User: The target is the universal stress protein from an Actinomycetes bacterium.

Target sequence: MVNETGSSRRILVVANETLDGDAIHEVLASRHLEAGGVQAFVVAPALNSRLRHWASDIDRARREAERRLRRCIERLELEGITAQGWVGDSNPMQALTDALQITKVDEVLIATHPEGRSNWLERGLVDRARAAVDLPLMHVVVDTTPHVAVLAGRAA

Starting binder: SEKEELLAYLAEIMKTTKKQIAKAEEQLKNTSDEKMRAKLEKYLKHLKADLEETTEQYEAIKNR

The two are predicted to dock like this:
Amino acid sequence: MVNETGSSRRILVVANETLDGDAIHEVLASRHLEAGGVQAFVVAPALNSRLRHWASDIDRARREAERRLRRCIERLELEGITAQGWVGDSNPMQALTDALQITKVDEVLIATHPEGRSNWLERGLVDRARAAVDLPLMHVVVDTTPHVAVLAGRAA
Amino acid sequence: SEKEELLAYLAEIMKTTKKQIAKAEEQLKNTSDEKMRAKLEKYLKHLKADLEETTEQYEAIKNR
């Protein structure tokens, strides 16, 4: 395998609100240096359960996800990381499995808010993804104060 | 309450966006490559527009 000599490592990122945080970019930048290059594939599930009542208009929820995705991709490219992405199914587990069917990747990164502030963690997303996916999986917790990335094996 | 949670969520987005703006403005000060500067300016433009929109959403919810 030629990952150390120039092969890009293809990483699927599953995140919505956390796309705006620094933690995802710090983790991807670190992998970019370690692996001799990273190619990011970002899927943003369309709905966030905290906004369900406010964003009952499905088109509004989709536009918000597209906006976050655009900012994330633009920032990754400013950092030298090739990126592309799309808005996926509102169910994050479905968005993950759909993405794996259409994009070959080497790893998965799931970013959530800390436990207690994350509907994804309350519904067991990371545990379910680890059980269903035969690829290395990183879980990144995005905390607003202080902002410290927490890598795989430590749920908030 | 649900309203308070939504306001806290929007406030967090505004805080994050303001940090991103400040960081990108600092990067722009230190960037001389014209292509990179153009990308940074586009990114800044989008960030500022997003902050304005999120602020409007926050105020609309607060006043309901």

Expert: Nothing here is measured in a lab; every structure and outcome is a computed prediction.

User: The first trial mutates the binder with E12N and I61V. E12, in helix 1, grazes target T144; I61, in helix 2, packs against target W54. Any binding benefit?

Expert: No predicted benefit, no harm. N12 brushes target T144 and P146, and the smaller V61 just reaches W54. The starting design remains the incumbent.

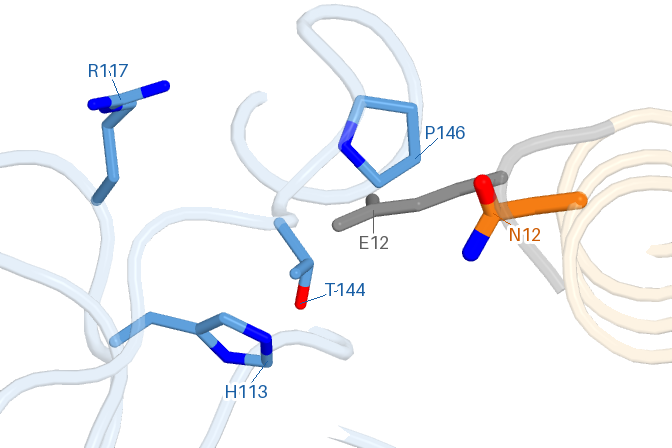
E12N near target T144 and P146, with the old side chain gray, the new one orange and target residues blue. The close-ups each come from a single predicted structure, whose polar contacts are dashed; some don't hold up in repeat predictions, and the text doesn't count them.

User: E53, in helix 2, forms a salt bridge with target R67. Is it correct that E53D outperforms the incumbent?

Expert: Incorrect; predicted performance is on par, so E53 stays. The shorter acid keeps the bridge, which probably explains the tie.

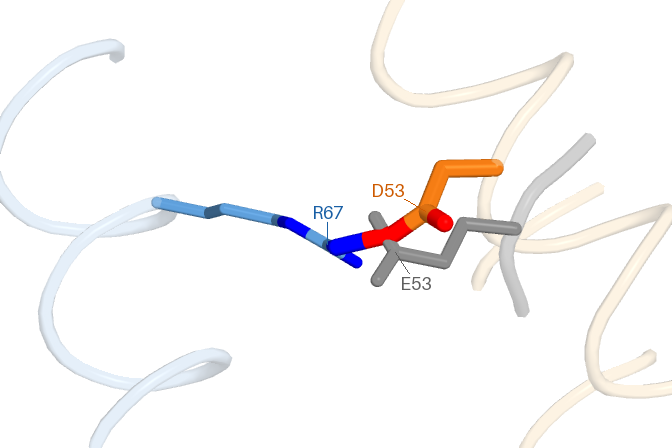
E53D beside target R67.

User: In helix 2, L40 rests on target L78, and D50 pairs with target R67, R70 and R71. Tighter or looser after L40K with D50S?

Expert: Looser, by prediction, with no reliable pose. Putting charge into a hydrophobic contact could hurt, as could removing an acid from an arginine cluster; this trial cannot separate them.

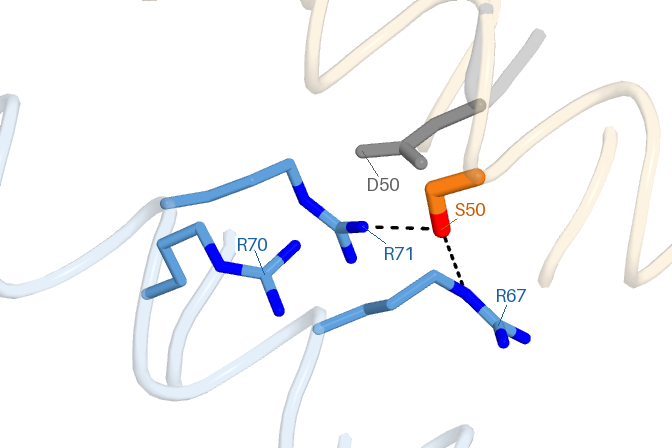
D50S with target R67, R70 and R71.

User: Any benefit from I61V alone, trimming the side chain that meets target W54?

Expert: Neither gain nor harm is predicted. Valine still packs against W54, so the extra carbon seems dispensable. The incumbent keeps I61.

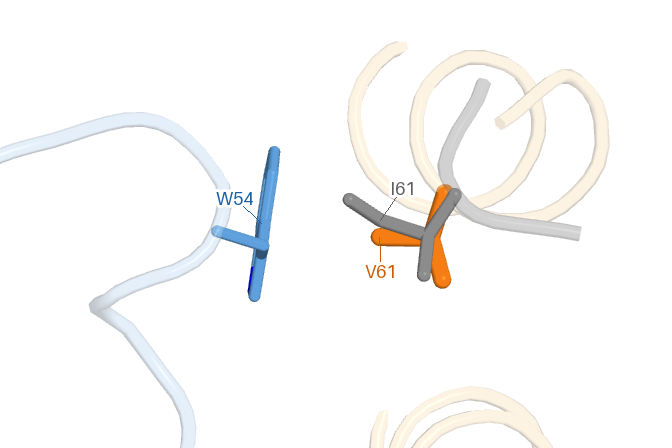
I61V next to target W54.

User: Y43, in helix 2, lies against target R71, R75 and L78. Does Y43D outperform the incumbent?

Expert: No, it is predicted to underperform and cannot be placed confidently. Aspartate might seem suited to arginines, but it probably gives up the ring's broad packing surface.

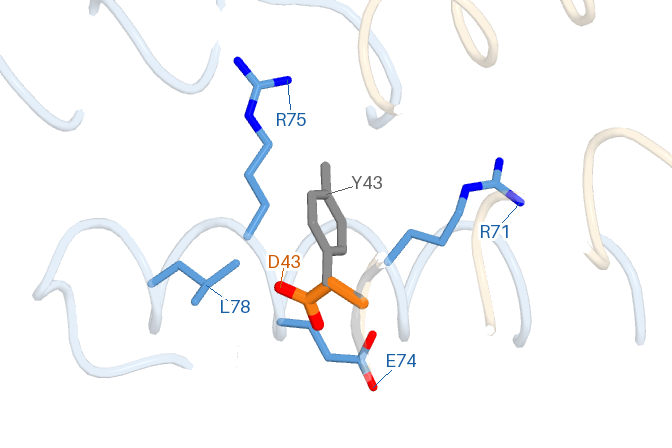
Y43D laid onto the earlier design's pose, with target R71, E74, R75 and L78.

User: E5, in helix 1, has a salt bridge to target R50. Tighter or looser after E5Q?

Expert: Neither, really, in the prediction. Q5 packs against target L151 instead, suggesting the bridge is expendable. The incumbent stands.

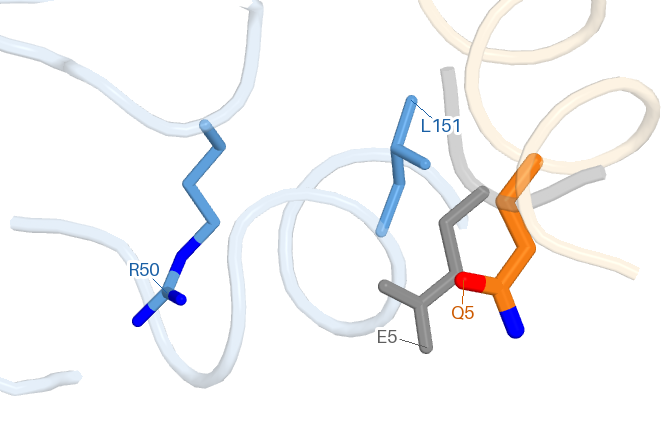
E5Q with target R50 and L151.

User: Q57, in helix 2, only skims target R67. Any benefit from Q57H?

Expert: Yes, a predicted benefit, making this the incumbent. H57 packs against target R60. Nearby, binder T54 gains a hydrogen bond to target E64 and binder R64 meets target W54, though binder E53 loses its salt bridge. The ring may help seat this end of the helix.

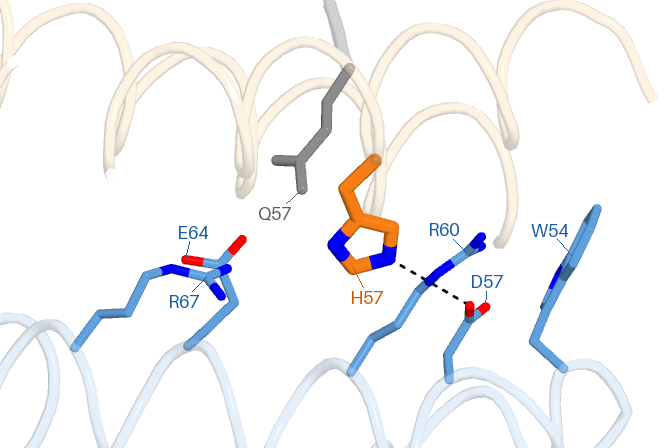
Q57H among target W54, D57, R60, E64 and R67.

User: I13, in helix 1, lightly touches target E64 and R68; L47, in helix 2, packs against target R71. Is it correct that I13R with L47E beats the incumbent?

Expert: Incorrect; it is predicted to fall far behind, without a dependable pose. Charging two hydrophobic positions may disrupt the interface or the binder's own core, but neither mutation can be singled out.

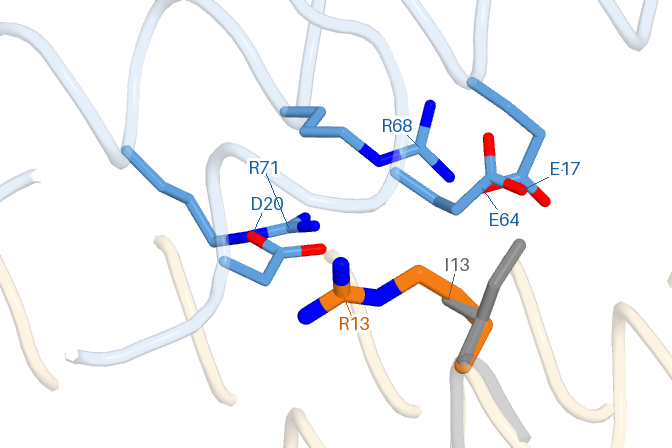
I13R laid onto the earlier design's pose, near target E17, D20, E64, R68 and R71.

User: Binder E53 now simply leans on target R67. Tighter or looser after E53W?

Expert: Much looser, as modelled, and no convincing pose emerges. Since aspartate is tolerated here, tryptophan's bulk or the missing negative charge is the likely problem.

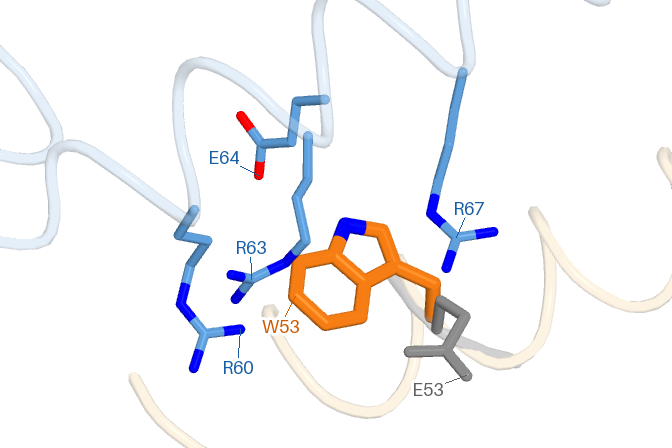
E53W with target R60, R63, E64 and R67.

User: K19, in helix 1, makes no lasting target contact. Any benefit from K19W?

Expert: The prediction shows no benefit and no harm, so K19 stays. W19 packs against target D22 and P146, but binder T54, I61 and R64 lose contacts, perhaps cancelling the gain.

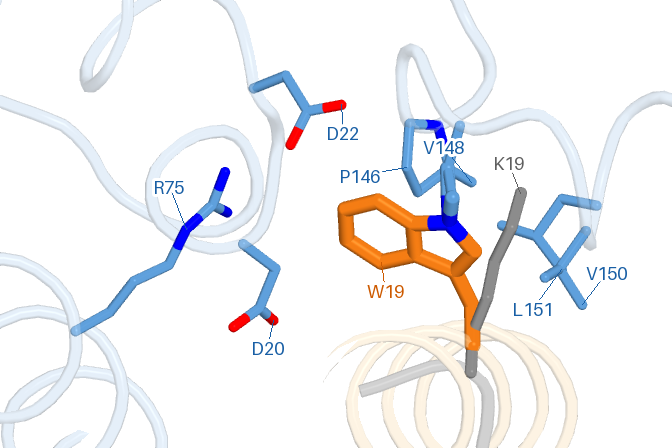
K19W near target D20, D22, R75 and P146.

User: Binder Y43 currently contacts target R71, E74, R75 and L78. Does Y43H outperform the incumbent?

Expert: Yes, it is predicted to, and becomes the incumbent. H43 still packs against R71, E74 and L78 and adds a hydrogen bond to E74, while binder Q20 now touches R75. Unlike aspartate, histidine retains a ring and can donate a hydrogen bond, which plausibly explains the difference.

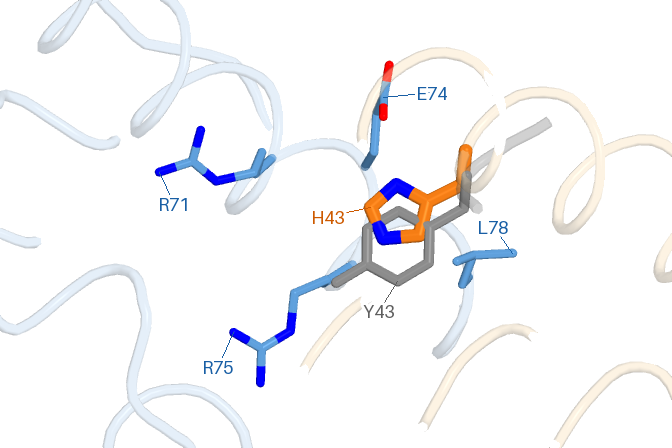
Y43H against target R71, E74, R75 and L78.

User: Binder Q20, in helix 1, also hydrogen-bonds to the backbone of target D20. Tighter or looser after Q20E?

Expert: Far looser, by prediction. E20 gains a salt bridge to target R75, but the backbone bond disappears, as does binder T16's packing on D20. Glutamate lacks the amide's hydrogen-bond donor and may be repelled by that aspartate.

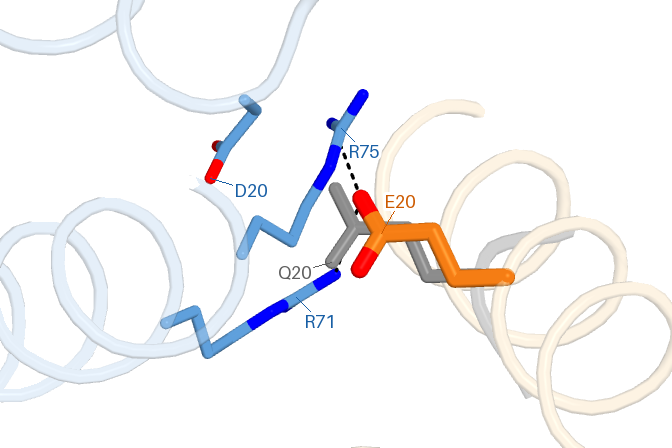
Q20E with target D20, R71 and R75.

User: T17, in helix 1, grazes target R71, and binder I61 sits against target W54. Any benefit from T17Q with I61V?

Expert: None; the pair is a predicted liability. Q17 still only grazes R71, V61 leaves W54, and binder Y9 loses a hydrogen bond to target R68. I61V alone is neutral in the starting design, which points toward T17Q, though the background has changed.

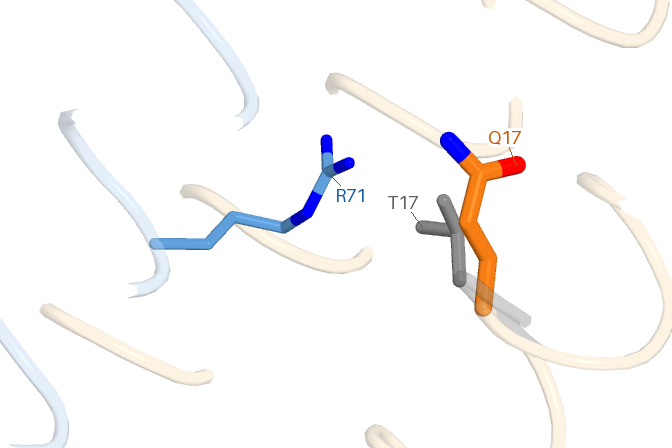
T17Q beside target R71.

User: Binder E12 now brushes target T145 and P146. Is it correct that E12N alone outperforms the incumbent?

Expert: Incorrect; the two are predicted to be level, and the incumbent holds. N12 hydrogen-bonds to the backbone of target T144, a contact that apparently adds little.

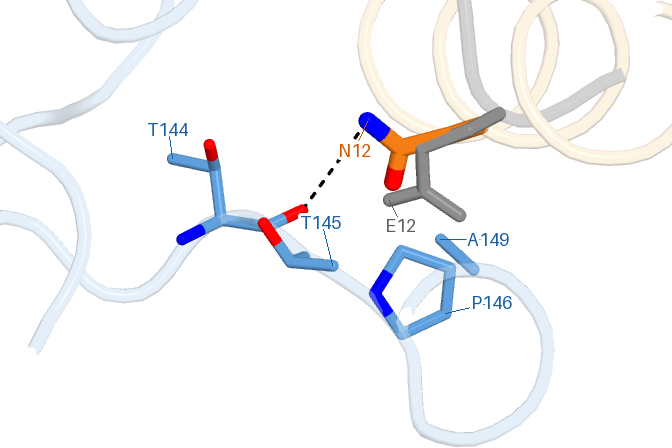
E12N near target T144, T145, P146 and A149.

User: K3, early in helix 1, makes glancing contact with target W54. Tighter or looser after K3E?

Expert: Looser, according to the prediction. E3 touches W54 just as lightly, so the contacts don't explain the loss.

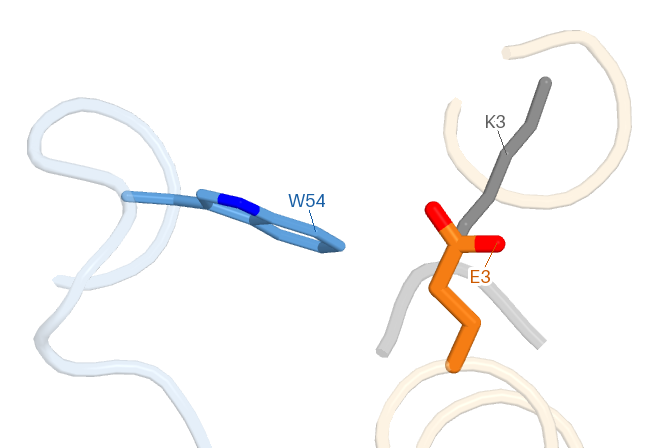
K3E near target W54.

User: Binder E12 skims target T145 and P146, while Q27, in helix 1, has no steady partner. Any benefit from E12N with Q27R?

Expert: Yes, a predicted benefit, and both mutations enter the incumbent. N12 has no lasting contact, but R27 forms a salt bridge with target E79, packs against target L78 and hydrogen-bonds to its backbone. As E12N alone is neutral in the same background, the long, positive arginine probably supplies the gain.

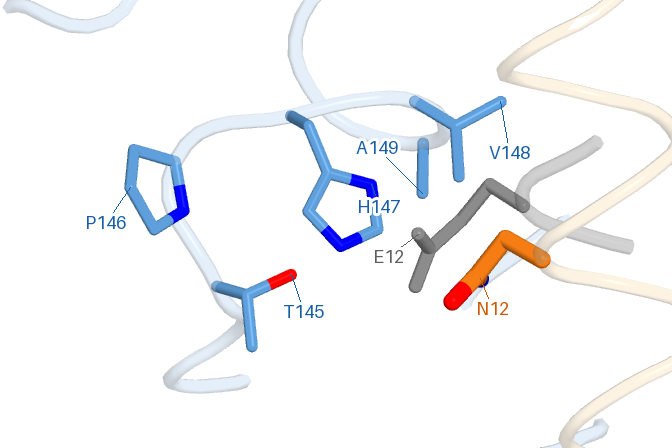
E12N with target T145, P146, H147, V148 and A149.

User: Y9, in helix 1, packs against target E17 and hydrogen-bonds to target R68. Binder H57 contacts target W54 and R60 and hydrogen-bonds to target E64. Does Y9S with H57K outperform the incumbent?

Expert: No, it is predicted to underperform badly. The binder shifts: S9 merely brushes target L151, K57 finds no steady partner, and binder L6 loses its packing on W54. Losing the rings probably removes anchors, though their separate roles are unresolved.

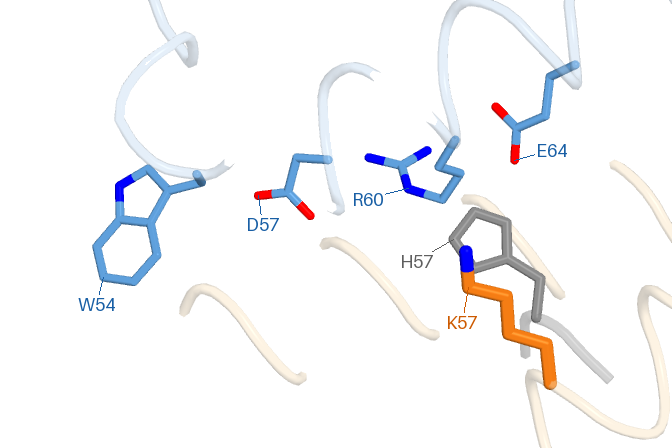
H57K with target W54, D57, R60 and E64.

User: K18, in helix 1, has no persistent target contact. Tighter or looser after K18R?

Expert: Neither, really, as computed. R18 keeps the charge and likewise stays clear of the target, so the incumbent is retained.

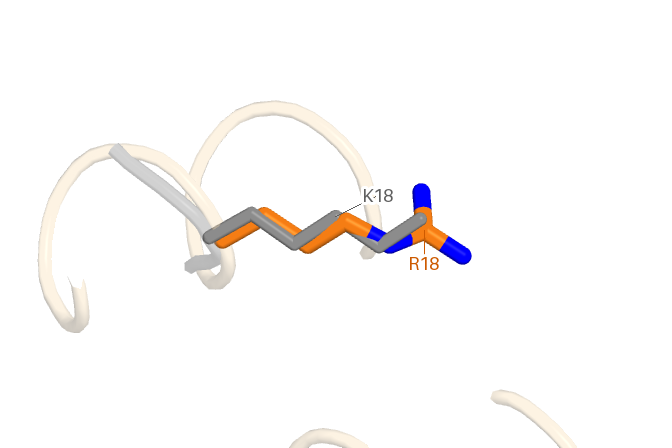
K18R, with no target residue close enough to draw.

User: Which design is best overall, and what does this target want?

Expert: The best carries E12N, Q27R, Y43H and Q57H, and is predicted to bind far better than the start, with a confidently modelled interface.

Final binder: SEKEELLAYLANIMKTTKKQIAKAEERLKNTSDEKMRAKLEKHLKHLKADLEETTEHYEAIKNR

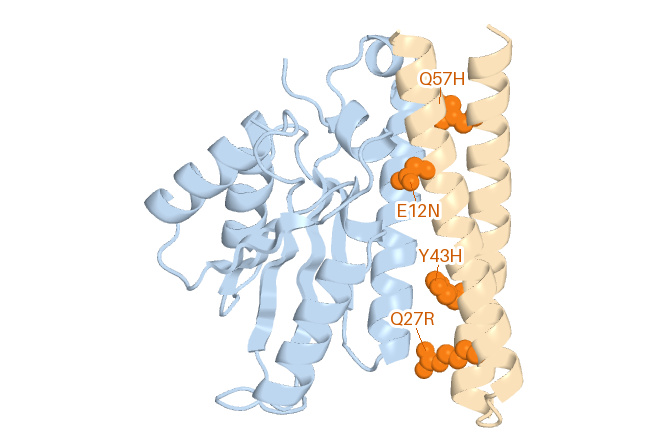
The final complex, with the target pale blue, the binder pale orange and side chains that differ from the start as orange spheres.

Along binder helix 2, the predictions favor histidines that both pack and hydrogen-bond: H43 with target E74, and H57 with target E64. They also favor an acid at binder position 53, beside target R67. On helix 1, they prefer neutral Q20 at the backbone of target D20, and R27 reaching target L78 and E79.

The modelled interface also rests on binder L6 against target W54, H46 against target E74, Y9 against target E17 and R68, L40 against target L78, L47 against target R71, and D50 against the target's arginines. The first two are never mutated and the rest change only in pairs, so keeping their chemistry is a cautious inference.

The predictions disfavor acids at binder positions 3, 20 and 43, tryptophan at 53, and the paired mutations that put charges in place of hydrophobic side chains. Positions 5, 12, 18 and 19 tolerate the substitutions tried, and an added contact alone does not ensure better predicted binding.